Target, a DUF3658 domain-containing protein from Paraburkholderia domus: MKKDLEGNRSSARSFALTPSQQGIVDKLDEPALREIDAAILKNVSQDWRKVAMVVGLAMLELKNRVRGIPDVFYSQRVTVLAEQGSIEASGDLMQMQQCEVRLRSRQ

Starting minibinder, 85 residues: DKMTKEEIYEKIKKILVEMLEEMAKNDESKLFKKLIKKIKAADIKAEDLEDIVKVLLVLAKAFSSDKIKHLARELINLLDELDKQ

This is the structural model for those sequences.
């Protein structure tokens, strides 16, 4: 298998953060989490969009992004938003390049 | 032949611009054009450039373009060369 863009050769792709990454994430306050979630939501539309696109655009948009936080964390925030009903997800959220999201249908 | 760090960063800038131009063909985001200007600025810092590479490698996963995939592999190789320095 070709080396993935994240250089993944571990036995299975983990949706979890490493202990070091978790330590960085634990220092985020609520305003920082809200900024991340807002950046994600800004990039979700009525049409299906790949999670990798949404996450990558959110990471580019954040002015003061904490650089030790990996894209996996942003995918976890997408999962949280989908569980809360803010967005729809199709496919396996652990497969960022295949999973798609969109805003929920209008009433 | 081994490149200097300066030569590696210049190649990275060229590849990033080329990748962003290709992405802009498929997505109308104004962020791509803004980022191209930032990369071309004379005062861009190496750590900012390397961060941009990492984020664009995430974005590259969303594109099926063979050109984008090729440019992503080149960026990975250049990052690996930097780590060996």
């Amino acid at each position: 298998m070709k080396k993935d863009l994240e250089g993944n050769r571990s036995s299975a792709r983990s949706f979890a953060l490493t202990p070091s990454q978790q330590g960085i994430v634990d220092k985020l306050d609520e305003p920082a989490l809200r900024e991340i979630d807002a950046a994600i939501l800004k990039n979700v539309s009525q049409d299906w969009r790949k999670v990798a696109m949404v996450v990558g655009l959110a990471m580019l948009e954040l002015k003061n992004r904490v650089r030790g936080i990996p894209d996996v964390f942003y995918s976890q925030r997408v999962t949280v938003l989908a569980e809360q009903g803010s967005i729809e997800a199709s496919g396996d959220l652990m497969q960022m390049q295949q999973c798609e999201v969109r805003l929920r249908s209008r009433q | 032949d081994k490149m200097t760090k300066e030569e590696i960063y210049e190649k990275i800038k060229k590849i990033l611009v080329e990748m962003l131009e290709e992405m802009a063909k498929n997505d109308e985001s104004k962020l791509f054009k803004k980022l191209i200007k930032k990369i071309k600025a004379a005062d861009i810092k190496a750590e900012d450039l390397e961060d941009i590479v990492k984020v664009l490698l995430v974005l590259a996963k969303a594109f099926s373009s063979d050109k984008i995939k090729h440019l992503a592999r080149e960026l990975i190789n250049l990052l690996d060369e930097l780590d060996k320095q």

The site centers on a largely nonpolar helical surface formed by target Ala52, Met53, Gly56, Leu57, Met59 and Leu60, bordered by the charged target residues Arg49, Arg65, Arg67 and Asp71. The binder meets it mainly with helix 3. All structures and changes in binding described here are predicted, not measured. Each trial modifies the reference, the best design so far, and residues belong to the binder unless assigned to the target.

Trial 1 combines Lys54→Val, at a helix 3 position with no stable contact, and Phe63→Tyr, in a loop resting on target Met53. The modelled interaction gets stronger, and both replacements enter the reference. Tyr63 stays on target Met53, Val54 remains unengaged, and Glu28 now reaches target Arg49 and Leu57. The contacts do not reveal which replacement helps.

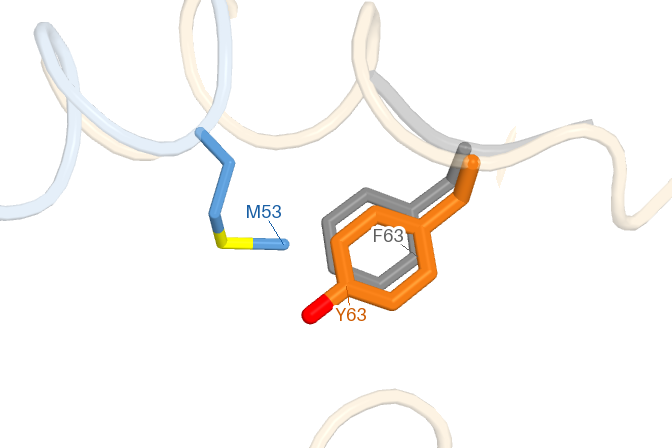
Phe63→Tyr beside target Met53, with the old side chain gray, the new one orange and the target blue. Each close-up shows one of several predicted models, with close polar atoms joined by dashes; the description keeps to bonds found in a majority of the models.

Trial 2 pairs Ser29→Asn in helix 2 with Val58→Thr in helix 3. Ser29 has no regular partner, while Val58 lies against target Val55 and Asp71. Computed binding holds level, and the reference stays. Thr58 hydrogen-bonds to target Asp71 and adds packing on target Gly56 and Met59, a gain possibly offset by the loss of Glu28's contacts.

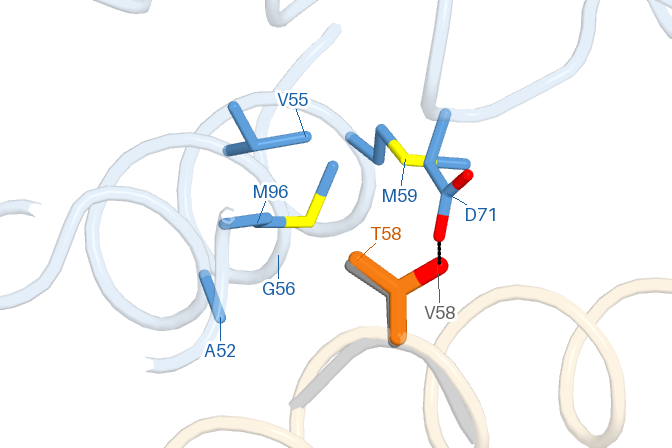
Val58→Thr among target Val55, Gly56, Met59 and Asp71.

Trial 3 makes Leu59→Glu and Lys61→Tyr in helix 3. Leu59 covers target Met53, Gly56 and Leu57, and Lys61 forms a salt bridge with target Asp71. Computed binding goes down sharply, and the binder cannot be placed reliably. A charge on the nonpolar patch and a missing salt bridge could both contribute.

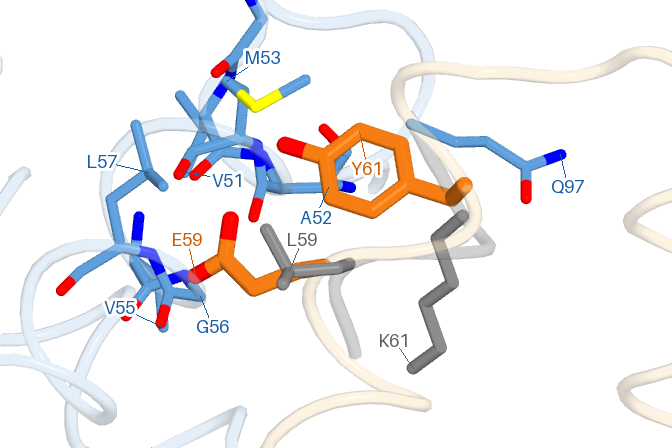
Leu59→Glu and Lys61→Tyr laid onto the reference pose, near target Met53, Gly56, Leu57 and Gln97.

Trial 4 introduces Glu47→Thr and Asp51→Asn early in helix 3. Glu47's backbone hydrogen-bonds to target Arg67, and Asp51 pairs with target Arg65 and Arg67. The variant scores about level with the reference and is not kept. Thr47 only grazes target Arg67, and Asp48 loses its salt bridge there. Asn51 hydrogen-bonds to target Arg65, so a neutral polar contact may suffice at this edge.

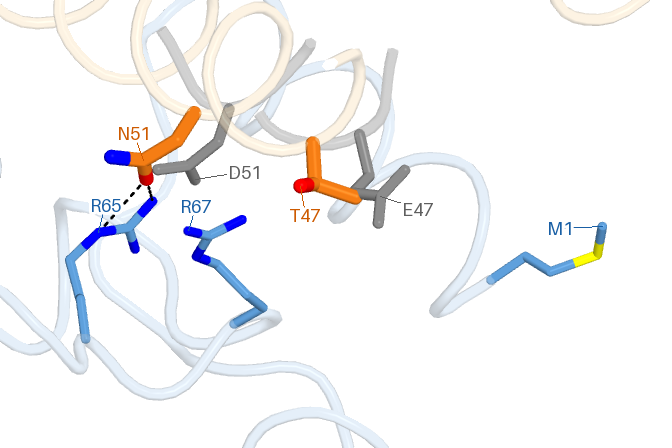
Glu47→Thr and Asp51→Asn beside target Arg65 and Arg67.

Trial 5 joins Glu47→Ala, at that same backbone contact, with Ala62→Ile, where the end of helix 3 meets target Lys50, Ala52 and Met53. The modelled interaction gets much weaker. Both positions keep their partners, but the binder shifts, and Glu28 and Phe32 leave target Leu57. The branched isoleucine probably needs more room than this spot offers.

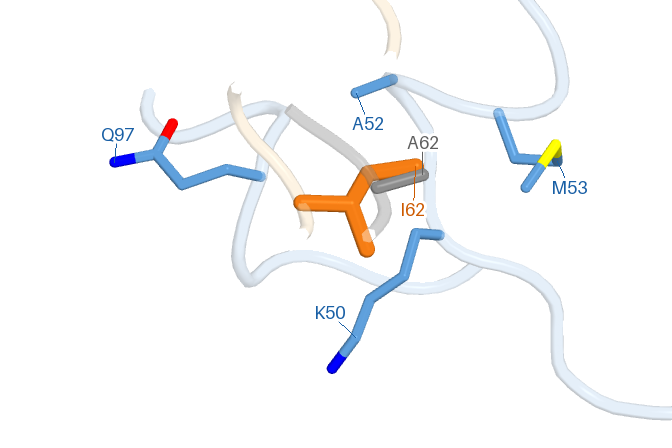
Ala62→Ile against target Lys50, Ala52 and Met53.

Trial 6 tests Glu28→Leu and Glu47→Tyr. Loop residue Glu28 bridges to target Arg49 and touches target Leu57, while Glu47's backbone holds target Arg67. Computed binding is essentially unchanged, and neither is retained. Leu28 lies on target Leu57 and Tyr47 on target Arg67, so packing may compensate for the lost polar bonds.

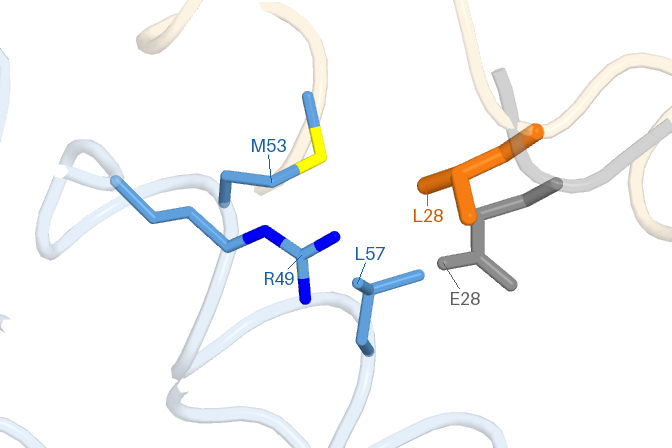
Glu28→Leu near target Arg49, Met53 and Leu57.

Trial 7 combines Glu28→Phe with Leu59→Lys, replacing residues that both touch target Leu57. It scores far below the reference and yields no trustworthy complex. Burying lysine's charge on the nonpolar patch is the likelier cause, although Phe28 is not tested separately.

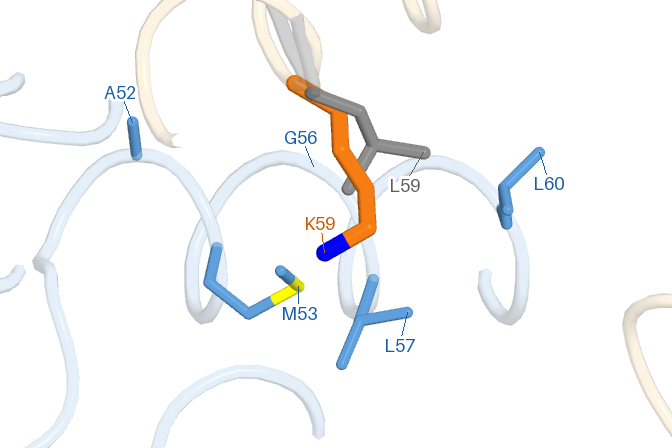
Leu59→Lys laid onto the reference pose, facing target Met53, Gly56, Leu57 and Leu60.

Trial 8 makes Leu59→Ser and Lys61→Leu, again altering the nonpolar contact and the partner of target Asp71. The pair is computed to be strongly unfavorable, with no dependable binding arrangement. Serine is presumably too small and polar to cover the patch, and leucine cannot form a salt bridge.

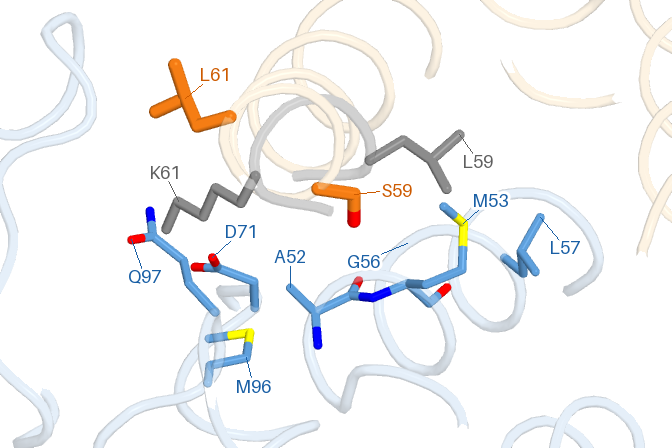
Leu59→Ser and Lys61→Leu with target Met53, Gly56, Leu57 and Asp71.

Trial 9 couples Leu59→Phe, on the same patch, with Ile76→Arg at a helix 4 position lacking steady contact. Computed binding hardly moves, and the reference stands. Phe59 keeps leucine's partners and extends to target Leu60, while Arg76 stays unengaged and Phe32 leaves target Leu57. The patch appears to accept an aromatic ring.

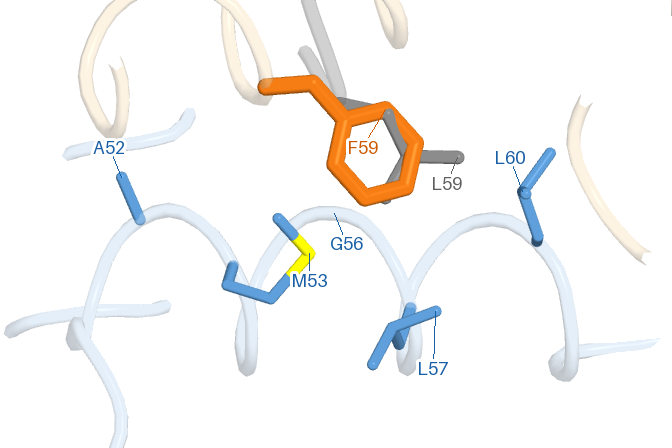
Leu59→Phe over target Met53, Gly56, Leu57 and Leu60.

Trial 10 combines Ser29→Asn, at a noncontacting position, with Val55→Ile in helix 3, where valine sits on target Gly56, Met59 and Leu60. The modelled interaction is about as strong as before, and the pair is set aside. Ile55 trades target Gly56 for target Arg65. As in trial 2, Asn29 brushes target Leu57 and Glu28 disengages, suggesting that asparagine disturbs its neighbor.

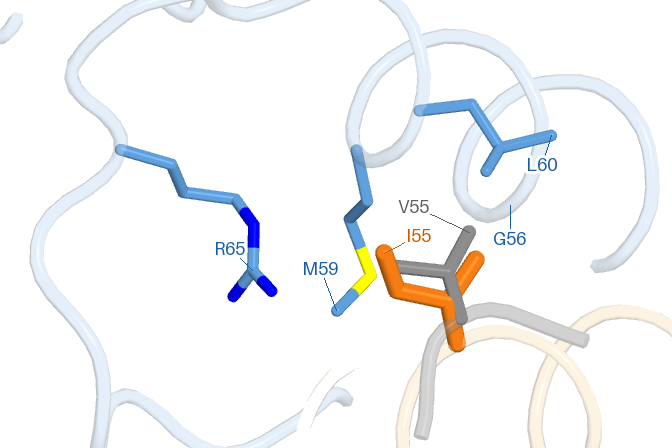
Val55→Ile among target Gly56, Met59, Leu60 and Arg65.

Trial 11 introduces Leu57→Thr and Lys61→Ala in helix 3. Binder Leu57 has no persistent contact, whereas Lys61 pairs with target Asp71. Computed binding goes down. Thr57 gains no partner and Ala61 only skims target Ala52 and Gln97, making the lost salt bridge a plausible cause.

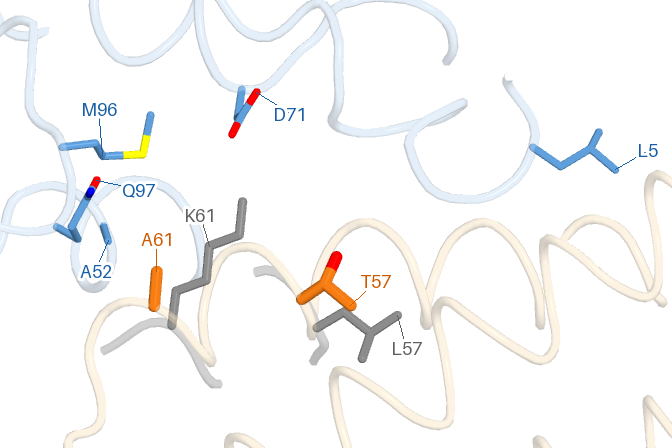
Leu57→Thr and Lys61→Ala near target Leu5, Ala52, Asp71 and Gln97.

Trial 12 applies Lys61→Tyr and Tyr63→Ile to the partners of target Asp71 and Met53, respectively. The modelled interaction gets far weaker. The binder shifts, Tyr61 meets target Arg9 and Gln97, and Glu28 disengages, though Ile63 still touches target Met53. Losing the charge at 61, the ring at 63 or both may unseat it.

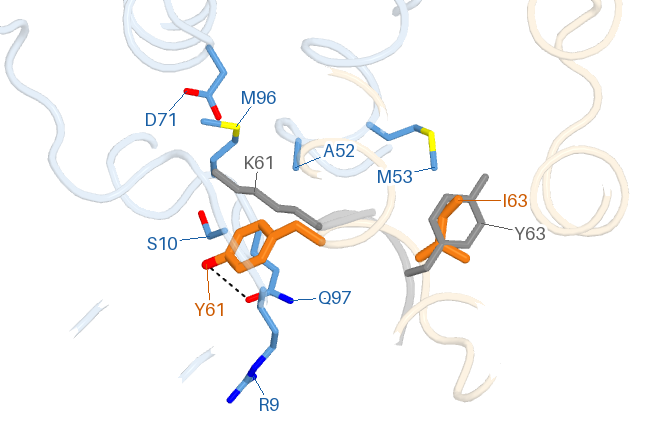
Lys61→Tyr and Tyr63→Ile with target Arg9, Met53, Asp71 and Gln97.

Trial 13 makes Leu59→Met on the nonpolar patch and Leu79→Asp at an unengaged helix 4 position. The variant scores below the reference. Met59 keeps target Met53 and Gly56 but misses target Leu57, and Asp79 touches target Met1. Flexible methionine may cover the patch less well, or aspartate may destabilize its helix.

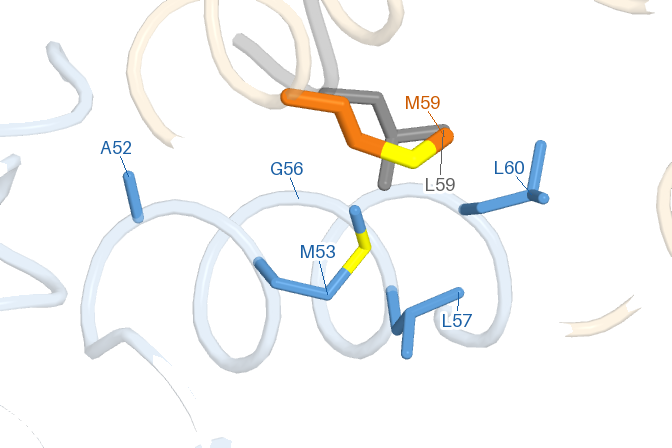
Leu59→Met facing target Met53, Gly56 and Leu57.

Trial 14 pairs Val55→Ile, over target Gly56, Met59 and Leu60, with Tyr63→Phe, on target Met53. Computed binding stays about the same, as does the choice of reference. Ile55 again reaches target Arg65, and Phe63 keeps target Met53, suggesting that the tyrosine hydroxyl is not essential.

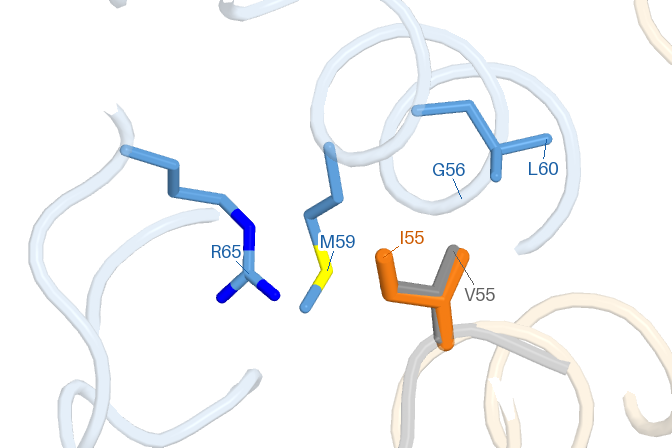
Val55→Ile beside target Met59, Leu60 and Arg65.

Trial 15 combines Val55→Ile with Val58→Thr. The first valine contacts target Gly56, Met59 and Leu60, the second target Val55 and Asp71. Computed binding goes up, and this variant becomes the reference. Ile55 extends to target Arg65, while Thr58 hydrogen-bonds to target Asp71 and covers target Gly56, which isoleucine vacates. Glu47, Glu50 and Asp51 also gain contacts with target Leu5, Arg9 and Asn8, respectively. Neither replacement gave a gain in its earlier pairings, so these neighbors, a helical turn apart, may complement each other.

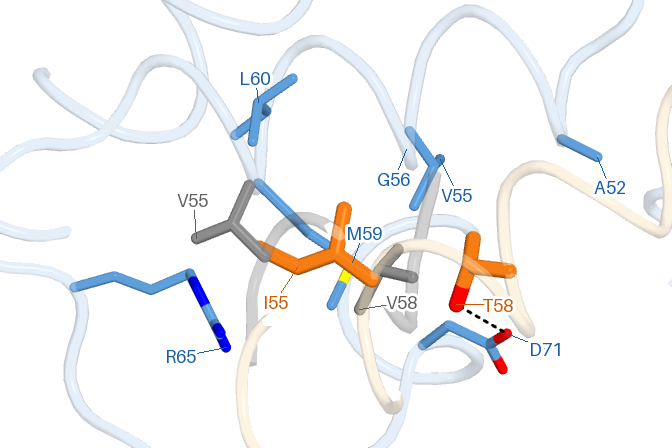
Val55→Ile and Val58→Thr with target Gly56, Met59, Leu60, Arg65 and Asp71.

Trial 16 tests Asp27→Glu, at a loop position now without a stable partner, and Leu31→Tyr, where helix 2 touches target Leu60. The pair is computed to be neutral and is not adopted. Glu27 engages target Arg49 and Met53, and Tyr31 adds target Glu61, but Glu28 lets go. The contacts seem merely to be exchanged.

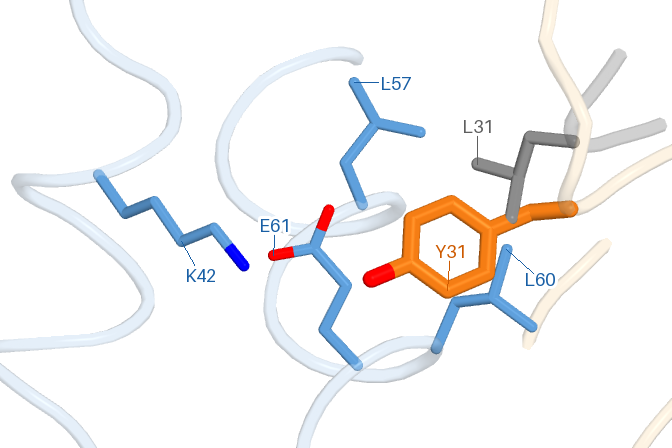
Leu31→Tyr near target Leu57, Leu60 and Glu61.

Trial 17 introduces Ile55→Met and Leu57→Met. Ile55 rests on target Met59, Leu60 and Arg65, and binder Leu57 grazes target Ala12. The modelled interaction gets weaker. Met55 keeps the same partners and Met57 has no lasting one, while Glu28 disengages and Glu47 leaves target Leu5. The local contacts do not explain the decline, though methionine's flexibility may play a part.

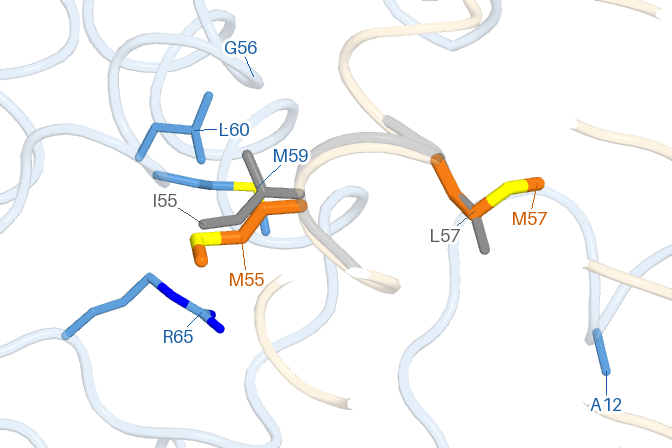
Ile55→Met and Leu57→Met with target Ala12, Met59, Leu60 and Arg65.

Trial 18 makes Lys61→Arg, at the bridge to target Asp71, and Leu79→Phe, where leucine now lies on target Arg9. The pair is computed to be unfavorable. Arg61 preserves the bridge and touches target Ala12, while Phe79 moves to target Leu5. Since charge is conserved, the bulk or shape of either side chain may be responsible.

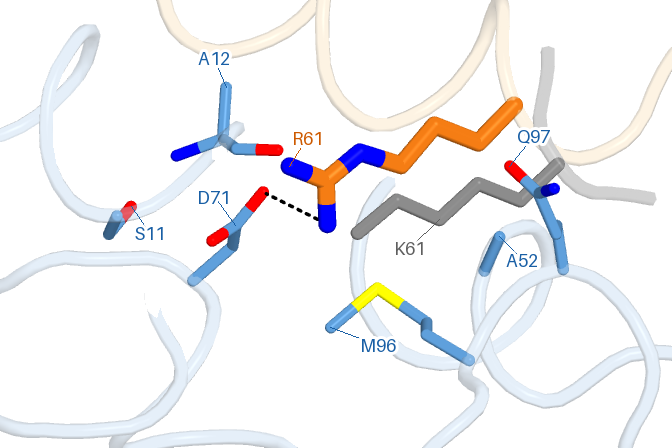
Lys61→Arg beside target Ala12 and Asp71.

The best design is that of trial 15, which scores above the start and carries Lys54→Val, Val55→Ile, Val58→Thr and Phe63→Tyr.

Final sequence: DKMTKEEIYEKIKKILVEMLEEMAKNDESKLFKKLIKKIKAADIKAEDLEDIVVILLTLAKAYSSDKIKHLARELINLLDELDKQ

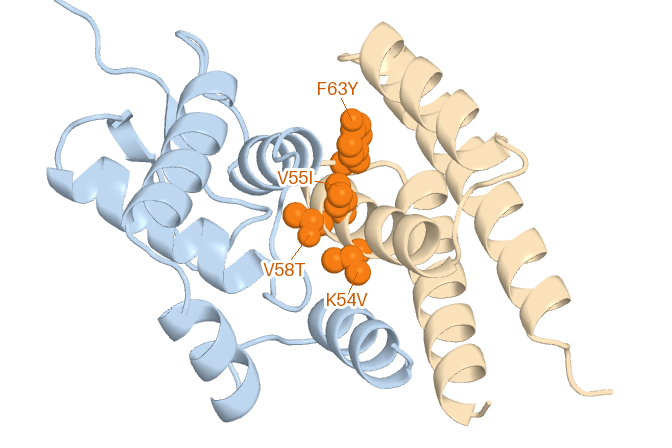
The final complex, with the target pale blue, the binder pale orange and side chains that differ from the start as orange spheres.

The predictions favor a binder whose helix 3 lays nonpolar side chains along the target surface from Ala52 to Leu60. That means leucine or phenylalanine at binder position 59, a small alanine at 62, an aromatic ring just past the helix at 63, and isoleucine at 55 together with threonine at 58. Thr58 and Lys61 supply a hydrogen bond and a positive charge for target Asp71. Around this core, acidic residues meet the target's arginines: Glu28 pairs with target Arg49, Asp48 and Asp51 with target Arg67, and Glu50, Asp80 and Asp83 with target Arg9 or Arg13. Of these, positions 28 and 51 tolerate some change. Although every replacement was tested alongside another, the predictions argue against charged or small polar residues at 59, added bulk at 62, giving up lysine at 61 and, more tentatively, methionine at 55 or 59.